Target, a DUF7888 domain-containing protein from Agaricineae: MSSRISAANALPVGDGWVDPKGVTVTAKPGGGGGLDPGLIADIVNIIKDIIDAIGKDDDNRGQFTKTLVSKMFASYPEYNWVCCHTAHSYRWDGQEGVDWAHDHEEFDIVIGGTIGYEIYWAGSGIFALHGDGGFENWAYIGSVSAKSEDGRLIMFSTP

Starting design, a 64-residue minibinder: QKDKNFKVKLEVNGKKVEITSEKQLRKLLIKLMDQSGMKPTPEYQKTMSEALKLFVDYVKKKMQ

Modelled complex:
């Protein structure tokens, strides 16, 4: 169902947006909020599974970011999810560790080392991309109530 | 409601919207944030104000 979105008219392809309509929601785990060890373990395991599946190649970064936020949303659809490598800022509503949280992960998908991404999960709030865009640098999924024309300033509502 | 130096294009709920004043922008953002379902606590009011500032500052930076 996409009648409310009509989003096909709005923004450039590759601006980081992953449509939650294409994601099959799985059974929700028992509900912790914010910073949850089970959720962190799921992030780590999902990252490992994605790397094992797609292999080490800088050209796979876009597939990696999209797949990560899609899989996390499938398991935790009560949050919006952002994965971002480049410069950014944000203001998430509520208390860190309770209403939203983040995790820094290093991905072994480039030659000569790792590449770091910040991973956020949150209810409502605002995220702004300041650095380079494109799926290789960020992906996000969730309930978006507003975004700027360039697609870099995103307002999330609680899913 | 006109400010010649202020022009913002947003996508709101899938529709393109042009905002021509900072006052208009702030009203829209407050309305959208209020629809988020967050409680009207002092903590929410502070984070709402900070989020609004971030959004407005980003827009002003892009207009420069």

The target site comprises strand residues S89–W92, I126, A128, S145–S148, L153 and M155, with neighbouring loop residues including D93–Q95, D99, G123, S124, E149, D150, S157 and T158. All structures and binding effects described here are computed, not measured. Substitutions are always in the binder. The starting design, the first running best, has no reliably modelled position on the target.

## Variant 1: G37Q and M38N

Under G37Q and M38N, predicted affinity for the target goes down. These loop substitutions replace a flexible glycine and a hydrophobic methionine with amides. Neither design docks reliably, so contacts offer no explanation.

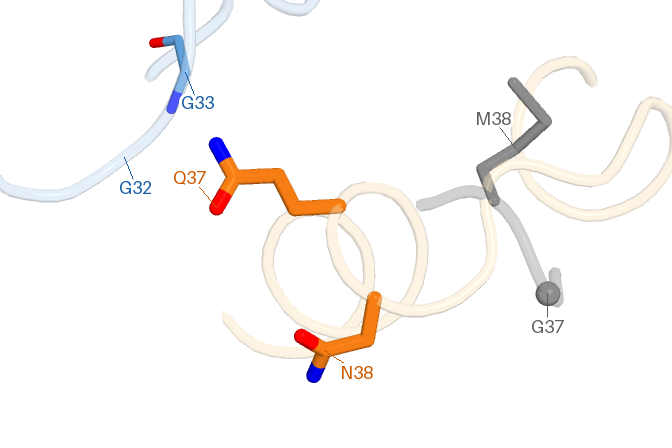
G37Q and M38N near target G32 and G33, with the old binder laid onto the new pose (old side chains gray, new orange, target residues blue). Only one of the repeated predictions is pictured each time, with dashes for its possible hydrogen bonds; some don't hold up in repeat predictions, and the text doesn't count them.

## Variant 2: V12I

Following V12I, the target is expected to be bound about as well as by the running best. The strand 1 side chain gains one carbon, but the binding mode remains undefined and the substitution is not kept.

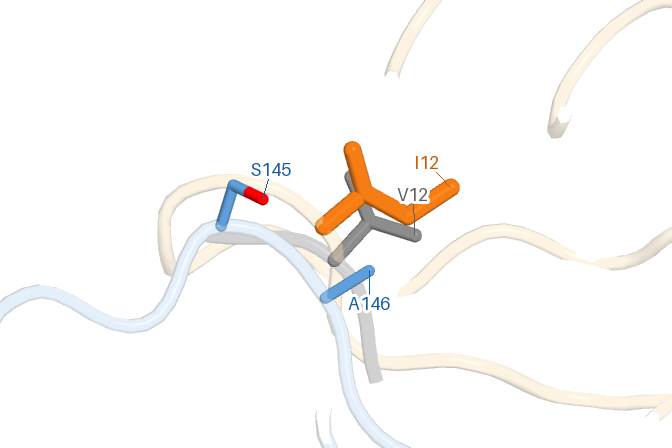
V12I with target S145 and A146.

## Variant 3: P42E

P42E pushes predicted binding downward. A flexible, acidic residue replaces proline at the start of helix 2. Without a dependable pose for either design, the cause is unclear.

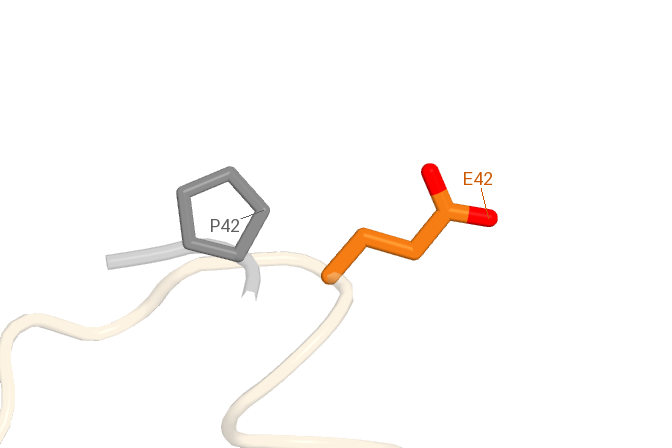
P42E, with no target residue close enough to be drawn.

## Variant 4: E50R

The E50R variant's computed affinity is lower than that of the running best. The substitution reverses a charge on helix 2, but there are still no trustworthy contacts to interpret.

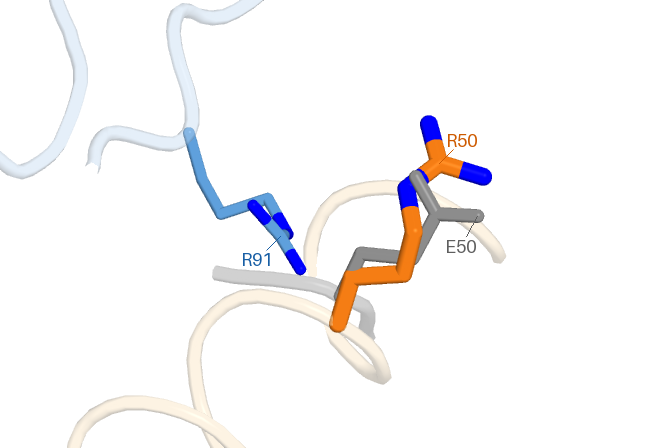
E50R with target R91.

## Variant 5: Y58I

Against the target, the Y58I variant is predicted to perform far better than the running best. A well-defined pose appears, with I58 in helix 2 resting against target L153. A compact aliphatic side chain plausibly fits this hydrophobic spot better than a long, hydroxyl-tipped tyrosine. Y58I is carried forward.

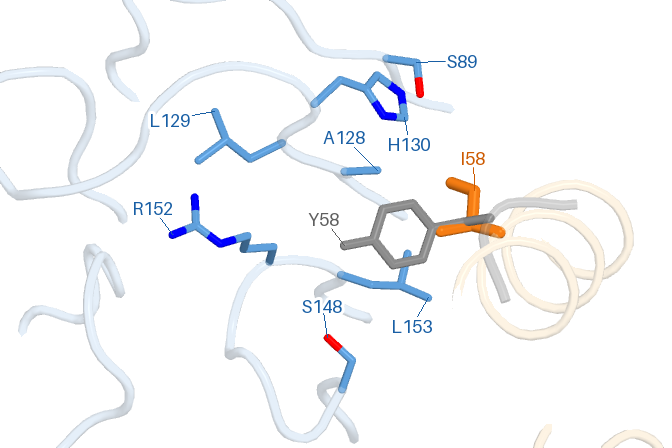
Y58I with target residues including A128, S148 and L153.

## Variant 6: L54F

Under L54F, modelled affinity goes up sharply. L54, one helical turn from I58, contacts target Y90 and R91; F54 keeps both and adds S89, I126 and A128. The broad ring probably covers more of this strand surface and buries more nonpolar area. L54F joins Y58I in the running best.

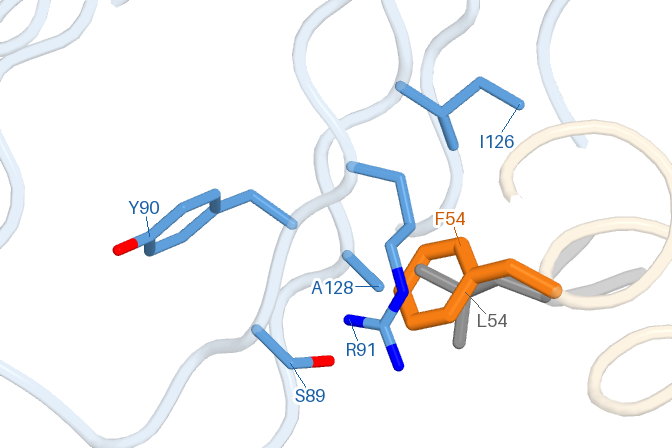
L54F with target S89, Y90, R91, I126 and A128.

## Variant 7: K62P

Following K62P, the target is predicted to be bound far worse than by the running best. K62, near the end of helix 2, forms a salt bridge with target D150, whereas the variant has no reliable pose. Proline removes the charge and disrupts helical hydrogen bonding, and either could be responsible.

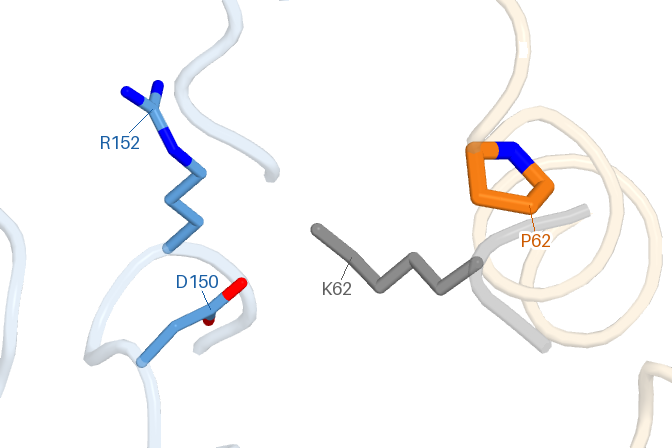
K62P with target D150 and R152.

## Variant 8: N13A and F55N

Together, N13A and F55N push predicted binding steeply downward, and the defined pose is lost. Binder loop residue N13 makes a backbone hydrogen bond with target S145, which alanine could in principle retain. F55 in helix 2 lies against target I126, L153 and M155, a hydrophobic patch poorly suited to asparagine. F55N is the likelier cause, though it is not tested alone.

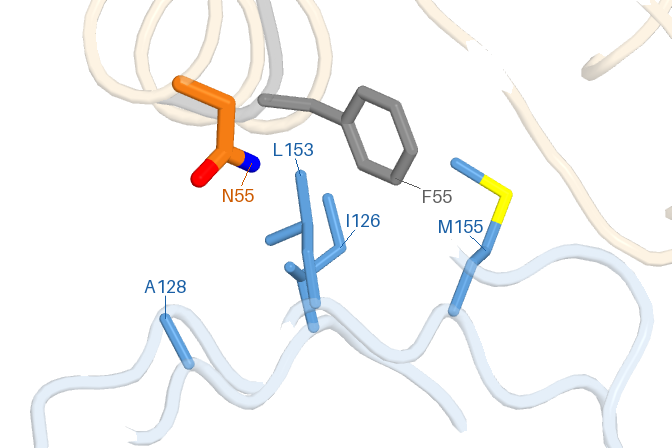
F55N with target I126, A128, L153 and M155, the variant laid onto the earlier design's pose.

## Variant 9: F54Q

The F54Q variant's expected affinity is far lower than that of the running best. The ring spanning target S89–R91, I126 and A128 gives way to a polar amide, and docking becomes uncertain. Phenylalanine outperforms both leucine and glutamine here, suggesting a need for a large nonpolar surface.

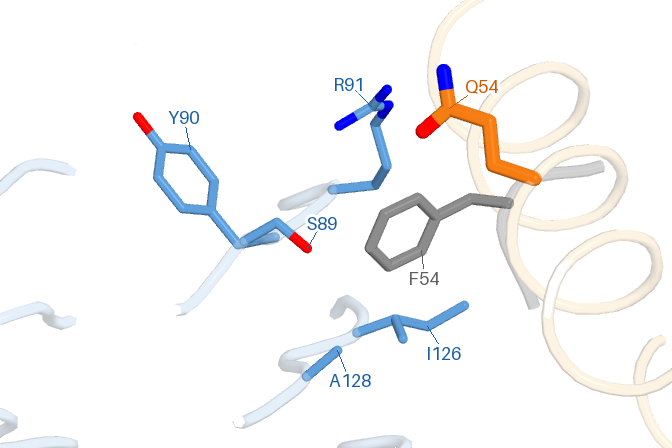
F54Q with target S89–R91, I126 and A128, the variant laid onto the earlier design's pose.

## Variant 10: M33R

The M33R variant is predicted to perform on par with the running best. Like methionine, the arginine in helix 1 touches target M155, and it adds a salt bridge with target D93. Elsewhere, binder E11 pairs with target K147 and binder M48 meets target D93, but binder S36 loses its hydrogen bonds to target T158 and binder A51 leaves target I126. Gains and losses appear to cancel, and M33 stays.

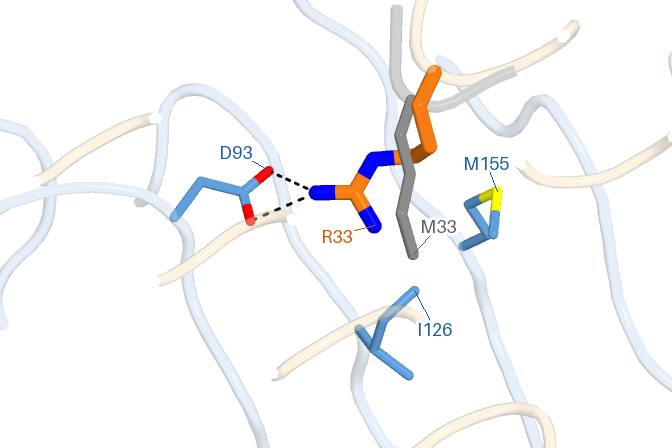
M33R with target D93, I126 and M155.

## Variant 11: E11N and L32M

Under E11N and L32M, computed affinity goes down sharply, and no dependable pose remains. E11 in strand 1 lies against target K147 and shares a backbone hydrogen bond with it, while L32 in helix 1 contacts target M155. Asparagine removes a charge that complements the lysine and favors strands less, and methionine is more flexible than leucine. Their contributions cannot be separated.

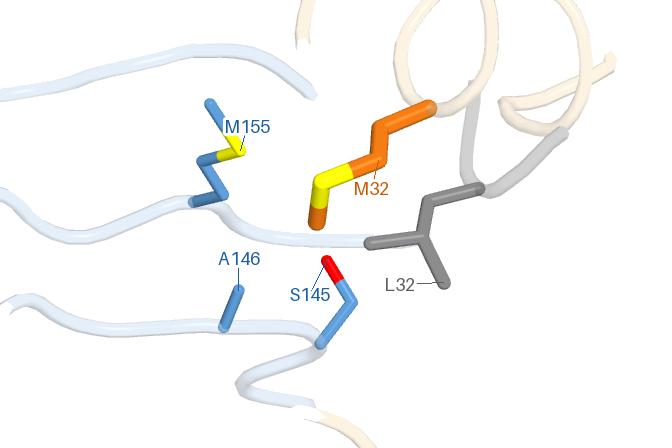
L32M with target S145, A146 and M155.

## Variant 12: V12L

Following V12L, modelled binding is far worse than that of the running best, with no settled pose. V12 only grazes target S145 and A146, so direct contacts explain little. It sits between binder residues that hydrogen bond to the target's backbone, and its β-branched shape may help hold the strand in place.

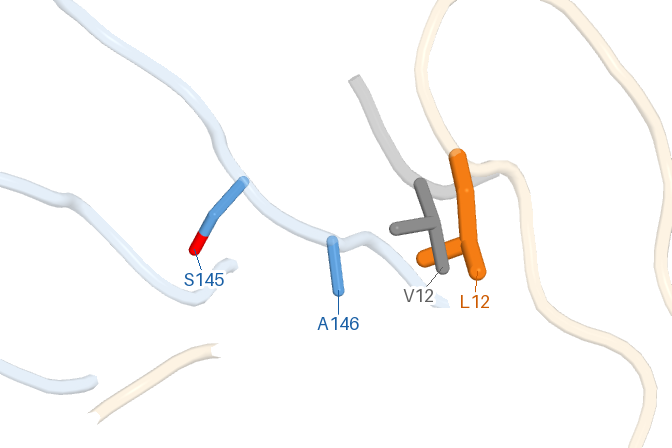
V12L with target S145 and A146.

## Variant 13: V59F

V59F pushes predicted binding far downward and leaves the pose undefined. V59 in helix 2 makes only slight contact with target L153. The much larger ring may crowd the interface or the binder's own core.

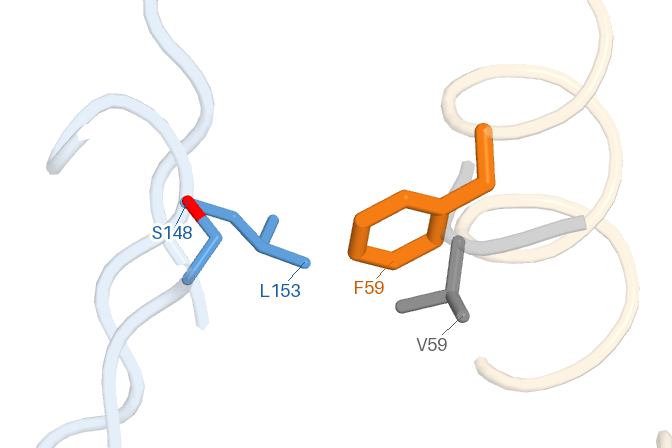
V59F with target S148 and L153.

## Variant 14: N5G and Y44R

With N5G and Y44R, predicted affinity is higher than that of the running best. Binder loop position 5 has no persistent target contact before or after. In helix 2, Y44 rests on target D93, whereas R44 forms a salt bridge with target D99; binder M38 also gains contact with target S124. A positive charge beside this acidic loop is a plausible explanation, although neither substitution is isolated. Both are carried forward.

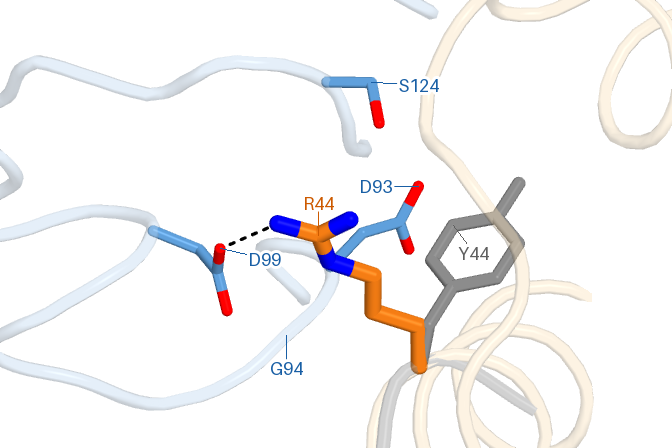
Y44R with target D93, G94, D99 and S124.

## Variant 15: M33F and M38N

The variant with M33F and M38N is expected to perform on par with the running best. F33 keeps methionine's contact with target M155 and adds D93 and S124–I126. N38 trades packing against target D93, D99, G123 and S124 for hydrogen bonds to D93 and S124. Binder L32 gains target S145, while binder S36 leaves target S157 and rearranges its bonding to T158. The changes may offset one another, and neither substitution is kept.

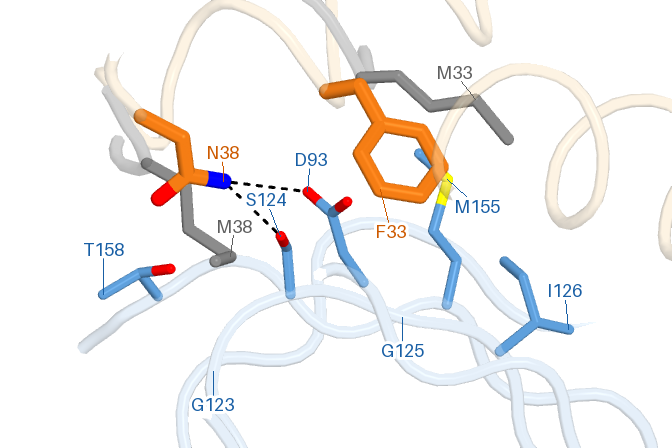
M33F and M38N with target residues including D93, S124, I126 and M155.

## Variant 16: V12N

Under V12N, modelled affinity drops steeply and docking becomes unreliable. Valine's marginal contacts with target S145 and A146 again explain little. Asparagine, like leucine, lacks β-branching, whereas the neutral V12I retains it. This fits a strand-supporting role, although isoleucine is tested only in a design without a defined pose.

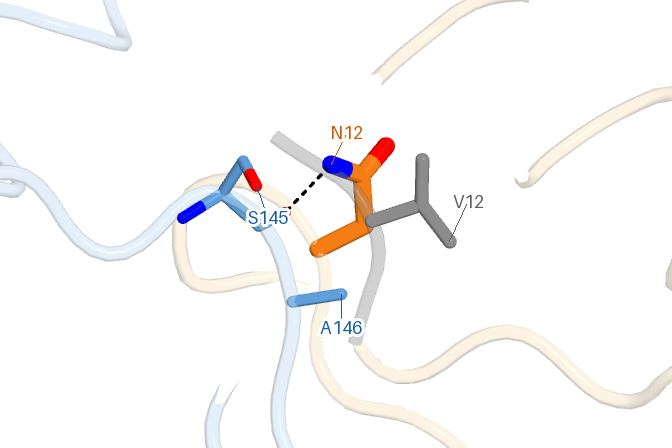
V12N with target S145 and A146.

## Variant 17: K9R and F55K

Following K9R and F55K, the target is predicted to be bound far worse than by the running best, and the pose is no longer clear. K9 in strand 1 contacts target E149 and shares a backbone hydrogen bond with it, both of which arginine could preserve. F55K brings a charge to the hydrophobic patch of target I126, L153 and M155. It is the more probable cause, but is again not isolated.

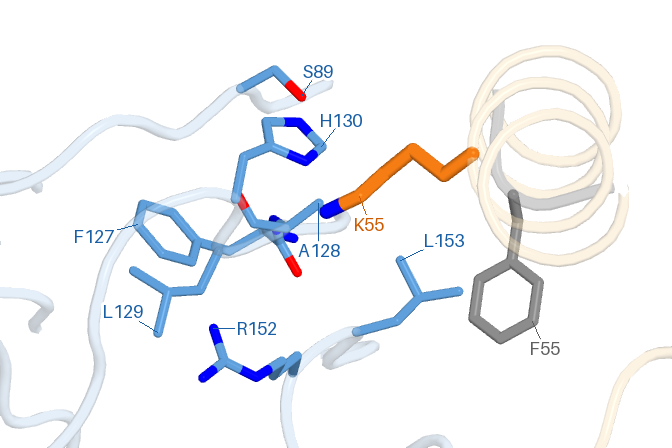
F55K with target residues including A128 and L153, the variant laid onto the earlier design's pose.

## Variant 18: L32A

L32A pushes computed binding downward. L32 packs against target M155, whereas alanine only brushes target S145 and M155, and binder M38 loses contact with target D99. The shorter side chain probably leaves this part of the interface underfilled.

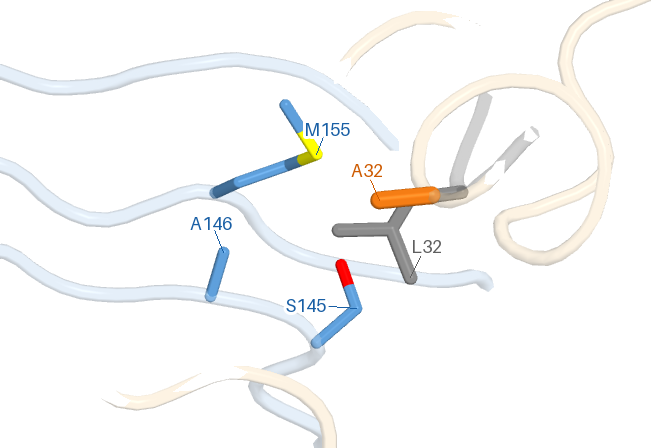
L32A with target S145, A146 and M155.

## Final design and site preferences

The overall best is variant 14, which carries N5G, Y44R, L54F and Y58I: QKDKGFKVKLEVNGKKVEITSEKQLRKLLIKLMDQSGMKPTPERQKTMSEALKFFVDIVKKKMQ

It is predicted to bind far better than the starting design, through a confidently modelled interface.

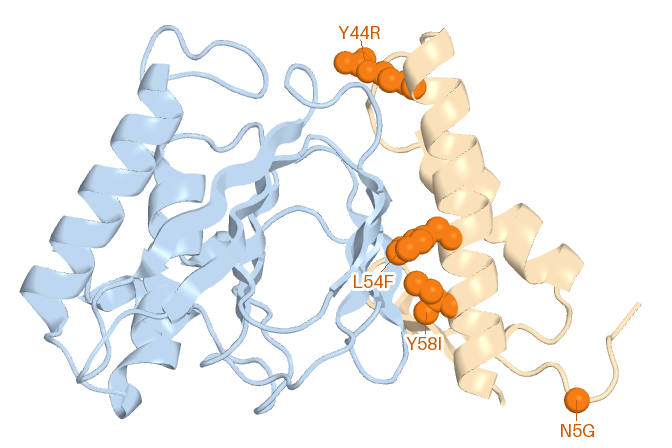
The final complex, with the target pale blue, the binder pale orange and side chains that differ from the start as orange spheres.

The predictions favor a hydrophobic binder face over target I126, A128, L153 and M155. Helix 2 supplies phenylalanine at 54 and isoleucine at 58, the two individually supported gains, along with A51 and F55. Helix 1 covers target M155 with L29, L32 and M33; position 32 prefers leucine to alanine, while 33 tolerates arginine or, alongside M38N, phenylalanine.

Beside this core, the models favor backbone pairing of binder K9, E11 and N13 with target E149, K147 and S145, supported by valine at binder position 12. Complementary charges line the rim, where binder R44, K62 and E11 meet target D99, D150 and K147, respectively. Binder S36, M38, E43 and T47 add contacts with the target's loops.

The predictions disfavor glutamine at binder position 54, tyrosine at 58, leucine or asparagine at 12, a bulky ring at 59 and proline at 62. Polar or charged residues at 55 also appear unfavorable, although that evidence comes only from paired substitutions.